# Designing an antibody against a Vibrio helix-turn-helix protein

The target is a helix-turn-helix domain-containing protein from Vibrio.

Target sequence: MQDVRTKAAQIQSATYRKQRASRLEQARITKGLSLQELADLIGMDRKTLSKVEQGESNVKAKDLELIALFTEQDIQWLMFGDVHKLRESAIKDDYHE

Starting antibody Fv, numbered sequentially along each chain: VH: EVQLVESGGGLVQPGGSLRLSCAASGFTSSLYVNHWVRQAPGKGLEWVAAILDLLGNTYYADSVKGRFTISADTSKNTAYLQMNSLRAEDTAVYYCSRREFLRPQWVWGQGTLVTVSS VL: DIQMTQSPSSLSASVGDRVTITCRASQDILYDLAWYQQKPGKAPKLLIYSASILASGVPSRFSGSRSGTDFTLTISSLQPEDFATYYCQQSFDYPRTFGQGTKVEIK

In silico complex, binder last:
Amino acid sequence: MQDVRTKAAQIQSATYRKQRASRLEQARITKGLSLQELADLIGMDRKTLSKVEQGESNVKAKDLELIALFTEQDIQWLMFGDVHKLRESAIKDDYHE
Amino acid sequence: EVQLVESGGGLVQPGGSLRLSCAASGFTSSLYVNHWVRQAPGKGLEWVAAILDLLGNTYYADSVKGRFTISADTSKNTAYLQMNSLRAEDTAVYYCSRREFLRPQWVWGQGTLVTVSS
Amino acid sequence: DIQMTQSPSSLSASVGDRVTITCRASQDILYDLAWYQQKPGKAPKLLIYSASILASGVPSRFSGSRSGTDFTLTISSLQPEDFATYYCQQSFDYPRTFGQGTKVEIK
Repeated sequence: MQDVRTKAAQIQSATYRKQRASRLEQARITKGLSLQELADLIGMDRKTLSKVEQGESNVKAKDLELIALFTEQDIQWLMFGDVHKLRESAIKDDYHE
Repeated sequence: EVQLVESGGGLVQPGGSLRLSCAASGFTSSLYVNHWVRQAPGKGLEWVAAILDLLGNTYYADSVKGRFTISADTSKNTAYLQMNSLRAEDTAVYYCSRREFLRPQWVWGQGTLVTVSS
Repeated sequence: DIQMTQSPSSLSASVGDRVTITCRASQDILYDLAWYQQKPGKAPKLLIYSASILASGVPSRFSGSRSGTDFTLTISSLQPEDFATYYCQQSFDYPRTFGQGTKVEIK
């Protein structure tokens, strides 16, 4: 059984941050927005947005709200992924190395 | 329902000027970018300029920078391309296009021919 | 500026053939690439955006893929209406740039 400390460590992990970053990138790509176009719309530097989408920086709450707005995505899904664990696997059909 | 119509093309001497218009209809008020793309006879597509209407940012191809100016008048729902110091290599069909950021769709006009010759 | 190198410049094919067109970017452009179809005397028509996503109303025989800076448009079974010129365009940075085009002709 997973305890609270293990769950907290997962949330703080680079893996968790990179999974969120992948959802953010997918949302932009699915909307057909270039990196520069979304950066301009949300008032963020393109290099900073690139780091967010690569999981190298955290997304700030205000920026997450703006990304959700312009990509028309559910902010809860962007931030946390699918709250039902089986649904999370559905995003991997276009995801590859 | 949605349309872009280019106008203002024609024959002009080198060094002359021409103003192209791109009148939009059927669009709602939303976030978009207007582009000009040209195609010389028998040649490929060349991007020319863009304006992000609500943000006001403008961008130009190096081949036209300093000679061409893109602008927009939202009250007329029209984008413009002011072309100065025209050269023979500017001879092309000029297309306008609009991309609304909230929809993954791109709309193109029919093109207007600009011929630059002596 | 980002150079888009498209190949081949032309090809001949028969109805039913599988056709593959490639486009290479001179730098990383992520997924910010579109494919267009153009017929003589007409404006370009968007086929694929974001490297692999079909535009509305585009038949499923068209597909796009990315491997690093190499991008591919595939027509799985060529139809008579697919004889046209195809262009890739990067939307990663300004200035936007197109590949030089690939003319697909009937054999």

Every structure and binding effect here is a prediction, not an experimental measurement.

## Design 1

Problem: Does a design with heavy-chain L102T and light-chain S50G at least match the starting antibody?

Solution: No, its predicted binding falls far short. Heavy-chain L102 rests against target F70 and makes a backbone hydrogen bond to target K31, while light-chain S50 hydrogen-bonds to the backbone of target I29. Threonine offers less hydrophobic surface and glycine has no side chain, so either could loosen the fit, but no reliable complex emerges to check. The starting antibody remains the working design.

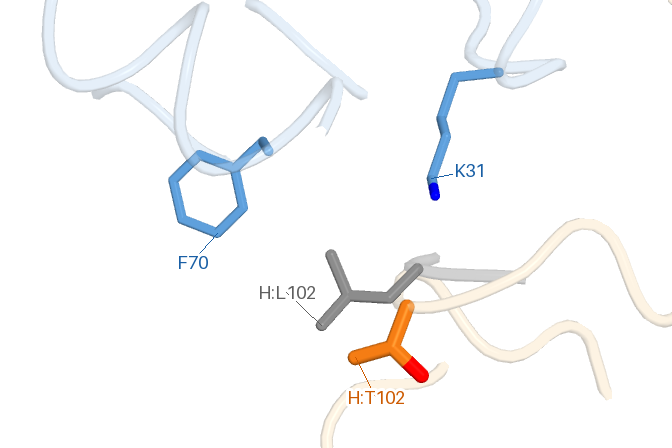
Heavy-chain L102T overlaid on the earlier pose, with the old side chain gray, the new one orange, and target K31 and F70 blue. Here and below, any dashes link polar atoms that lie close in one sampled model; the text follows the consensus of the predictions, so the two can differ.

## Design 2

Problem: Can we make heavy-chain F101H and R103K plus light-chain L30I and D93E without losing binding?

Solution: No, binding is expected to drop sharply, and the antibody's placement becomes uncertain. Three changes are conservative, but F101H puts a polar ring where phenylalanine lies against target L33, E37 and L41. Those two leucines make it a plausible culprit.

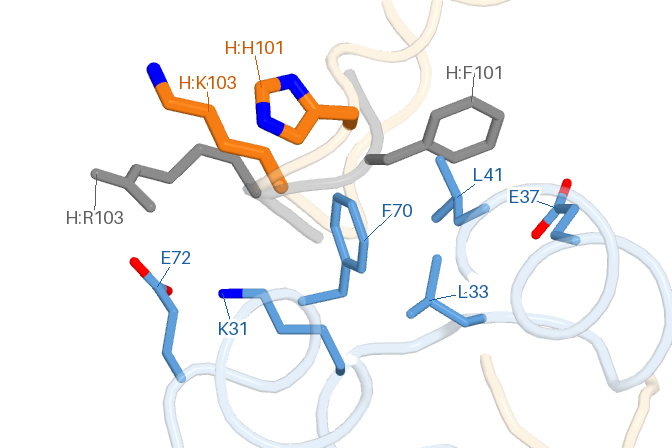
Heavy-chain F101H and R103K overlaid on the earlier pose, near target K31, L33, E37, L41 and E72.

## Design 3

Problem: Is there any benefit from heavy-chain N57R and F101K with light-chain S91N and F92N?

Solution: None; the set is a large predicted liability, with no dependable pose. F101K brings a charge to the same leucine patch, and F92N removes a ring that leans on target R46. Lost packing at either site could contribute.

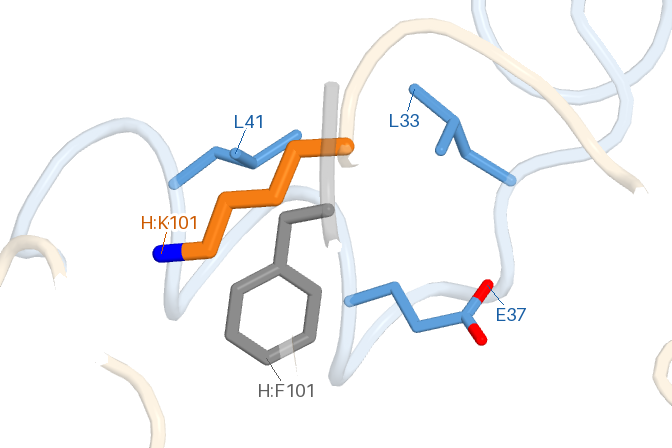
Heavy-chain F101K beside target L33, E37 and L41.

## Design 4

Problem: Is binding lost with heavy-chain L52F and F101L?

Solution: No, modelled binding improves. Heavy-chain L101 keeps the contacts with target L33, E37 and L41, so this patch apparently needs no aromatic ring. At heavy-chain position 52, leucine touches only target D40, whereas the larger phenylalanine also reaches target L41. Fuller hydrophobic coverage may explain the gain, and both changes enter the working design.

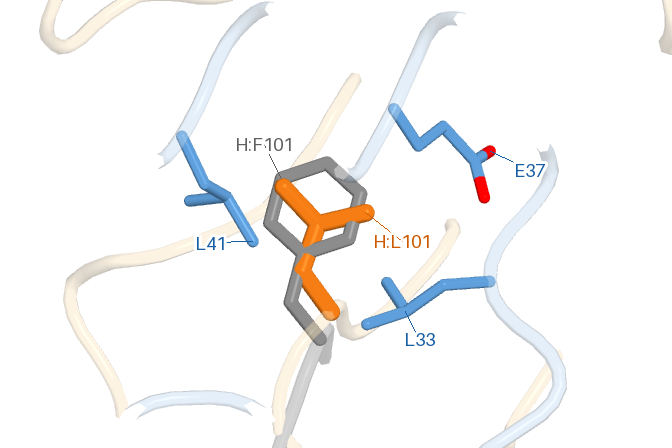
Heavy-chain F101L beside target L33, E37 and L41.

## Design 5

Problem: Could light-chain L30S and F92Y weaken the interaction?

Solution: Unlikely; they are predicted to strengthen it. Light-chain position 30 trades packing against target L35 for a hydrogen bond to target R28. Light-chain Y92 still covers target L35 and R46, and a side-chain hydrogen bond to that arginine replaces a backbone one. Hydroxyl groups plausibly suit both arginines, and the pair is carried forward.

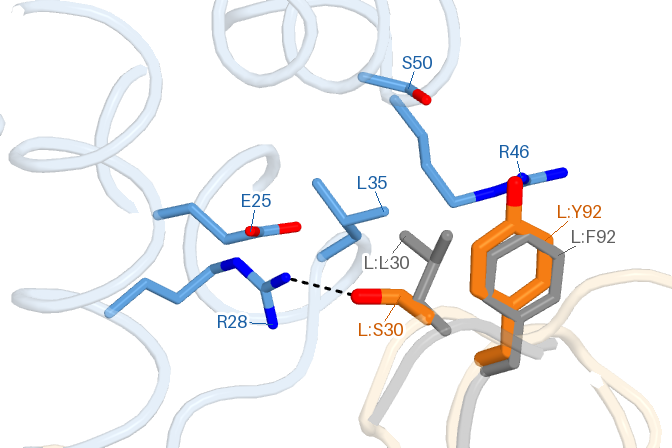
Light-chain F92Y and L30S with target R28, L35 and R46.

## Design 6

Problem: Do light-chain D32V and S50A keep pace with the working design?

Solution: No, computed binding falls far behind, and no trustworthy pose is found. Light-chain D32 forms a salt bridge with target R28, touches target S34 and hydrogen-bonds to the backbone of target L35. Valine cannot supply those polar bonds, and alanine removes the hydroxyl beside target I29. Either loss could matter.

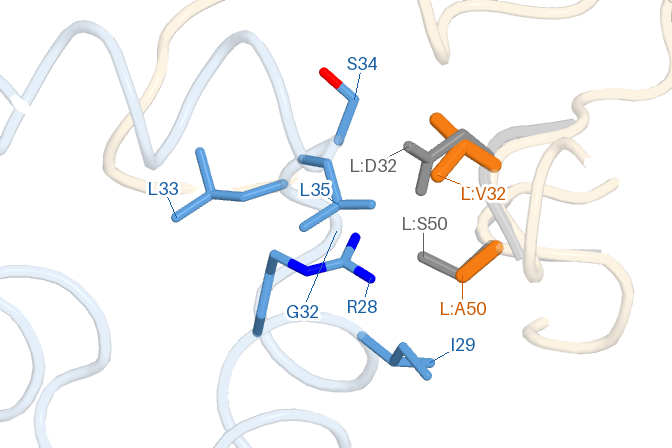
Light-chain D32V and S50A overlaid on the earlier pose, near target R28, I29, S34 and L35.

## Design 7

Problem: Can we adopt light-chain Y31K and S91D without worrying about binding?

Solution: No, predicted binding drops. The lysine gains a salt bridge with target E25 and still touches target I29, but lacks tyrosine's broad face. The aspartate keeps the backbone hydrogen bond to target S34 while sitting near the like-charged target E37. The cause is unresolved, but a new salt bridge evidently guarantees nothing.

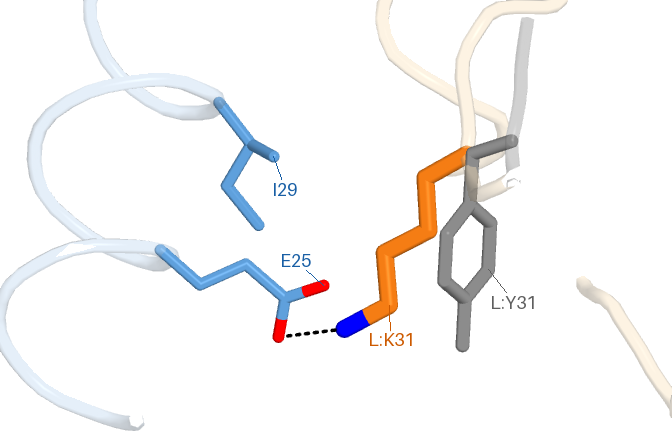
Light-chain Y31K beside target E25 and I29.

## Design 8

Problem: Does binding benefit from light-chain D32S and R96L?

Solution: No, the pair is a major liability in the prediction. It removes the charges behind salt bridges to target R28 and E37, respectively. Lost charge pairing is a likely explanation, though the complex is too uncertain to inspect.

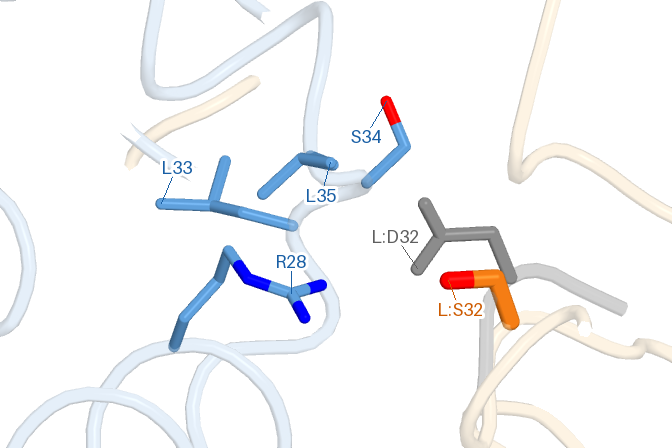
Light-chain D32S with target R28, L33, S34 and L35.

## Design 9

Problem: Do light-chain S91E and D93S cost any binding?

Solution: No, predicted binding is roughly preserved. The glutamate keeps the backbone bond to target S34 despite lying near target E37, and the serine touches target R46 without the former salt bridge. New hydrogen bonds, including those from heavy-chain N57 and Y59 to target D40, may compensate. The working design stays unchanged.

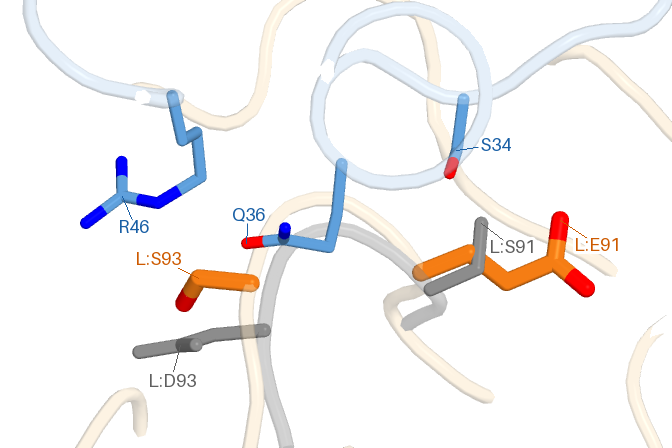
Light-chain S91E and D93S with target S34, Q36 and R46.

## Design 10

Problem: Might heavy-chain N34T, R103K and P104I with light-chain Y94S weaken the interaction?

Solution: Yes, it is expected to weaken. These positions at most graze the target, before or after. Elsewhere, light-chain I53 and Y92 lose packing against target I29 and R46, respectively, but other contacts form, so there is no clear explanation.

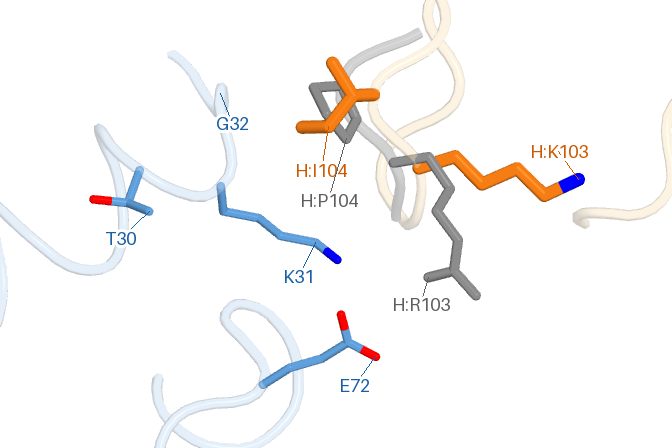
Heavy-chain P104I and R103K near target T30, K31, G32 and E72.

## Design 11

Problem: With light-chain S91T and Y94P, is the antibody at least as good as the working design?

Solution: No, it is predicted to be far worse. Threonine keeps the backbone bond to target S34, and proline, like tyrosine, only brushes target Q36. The contacts do not explain so large a drop, though a branched residue or a rigid proline might strain the loop.

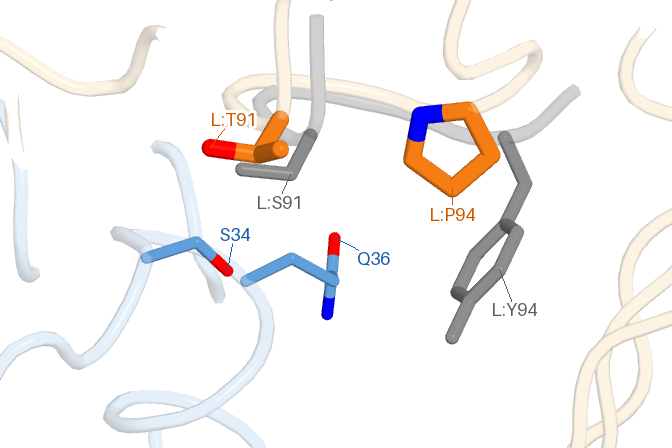
Light-chain S91T and Y94P beside target S34 and Q36.

## Design 12

Problem: Can we introduce heavy-chain L54A and T58I plus light-chain S52Y and I53L without sacrificing binding?

Solution: Yes, binding is predicted to improve. Previously, light-chain I53 covers target I29 and T30 while light-chain S52 makes no lasting contact. Now the tyrosine lies against target I29 and the leucine against target T30, perhaps covering this helix more fully. Neither heavy-chain position makes steady contact, though indirect effects are possible. All four changes join the working design.

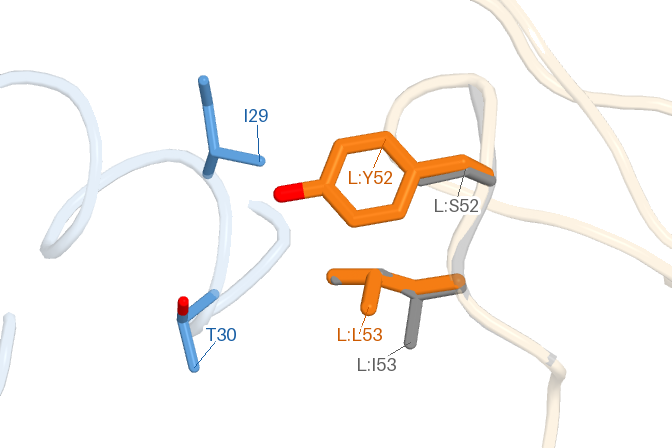
Light-chain I53L and S52Y beside target I29 and T30.

## Design 13

Problem: Is anything gained from heavy-chain L101F and light-chain Y52A?

Solution: No, modelled binding suffers. Phenylalanine touches the same target residues as leucine, while alanine loses the contact with target I29. That points toward the missing tyrosine, although a poorer fit for phenylalanine could also contribute.

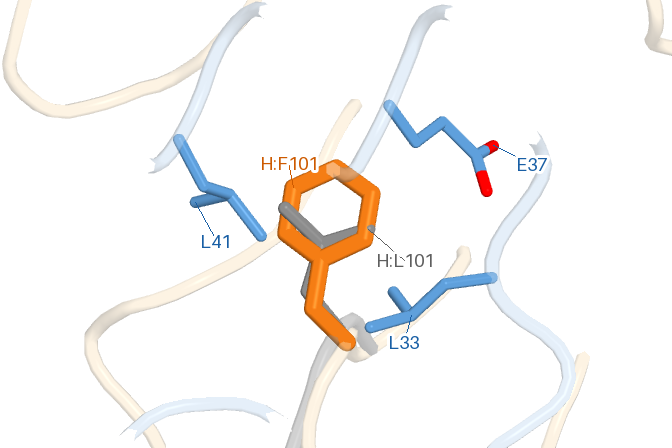
Heavy-chain L101F near target L33, E37 and L41, with the old binder overlaid on the new pose.

## Design 14

Problem: Does binding decline with light-chain S50K and L53T?

Solution: Yes, predicted binding declines steeply, leaving no convincing pose. Lysine may be too long for the spot where serine meets the backbone of target I29, and threonine offers target T30 less hydrophobic surface than leucine.

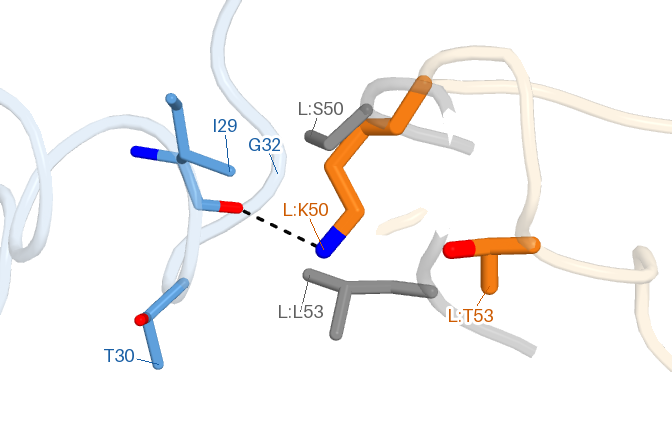
Light-chain S50K and L53T with target I29, T30 and G32.

## Design 15

Problem: Could light-chain L53I and Y92F loosen the interaction?

Solution: Unlikely; it is predicted to stay similar. Isoleucine touches target I29 as well as T30. Phenylalanine retains packing against target L35 and R46 but loses the hydrogen bond, which is perhaps dispensable or offset by the isoleucine. Neither change is kept.

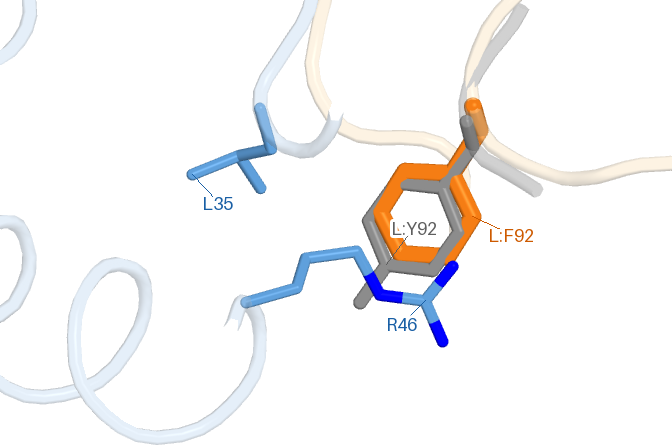
Light-chain Y92F beside target L35 and R46.

## What this target wants

The best overall is design 12, predicted to bind far better than the start. It carries heavy-chain L52F, L54A, T58I and F101L, and light-chain L30S, S52Y, I53L and F92Y.

Final sequence: VH: EVQLVESGGGLVQPGGSLRLSCAASGFTSSLYVNHWVRQAPGKGLEWVAAIFDALGNIYYADSVKGRFTISADTSKNTAYLQMNSLRAEDTAVYYCSRRELLRPQWVWGQGTLVTVSS VL: DIQMTQSPSSLSASVGDRVTITCRASQDISYDLAWYQQKPGKAPKLLIYSAYLLASGVPSRFSGSRSGTDFTLTISSLQPEDFATYYCQQSYDYPRTFGQGTKVEIK

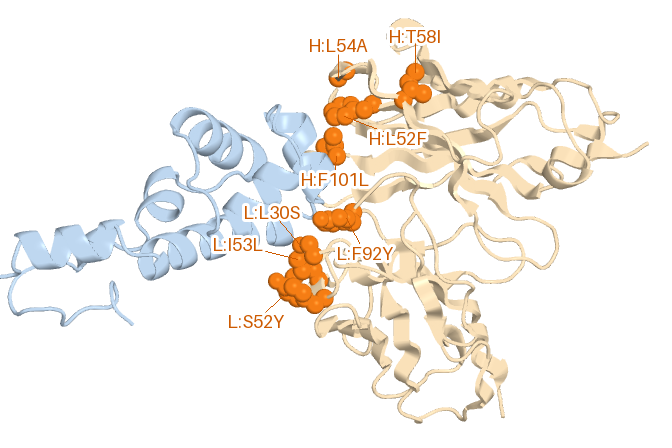
The final complex, with the target pale blue, the binder pale orange and the changed side chains as orange spheres.

Because the changes come in groups, lessons about single positions are inferences. The predictions favor hydrophobic side chains at heavy-chain 52, 101 and 102, covering target L33, L41 and F70. They also favor aromatic rings at light-chain 31 and 52 against target I29, and at light-chain 92 against target L35 and R46.

Around that packing, they favor polar partners: light-chain S30 and D32 for target R28, heavy-chain R99 for target E37, and light-chain S50 for the backbone of target I29. The salt bridge from light-chain D93 to target R46 looks more negotiable.

The changes to avoid appear in the designs with the largest predicted losses: polar or charged residues at heavy-chain 101, threonine at heavy-chain 102, replacements of light-chain D32, S50 or R96, and light-chain S91T paired with Y94P.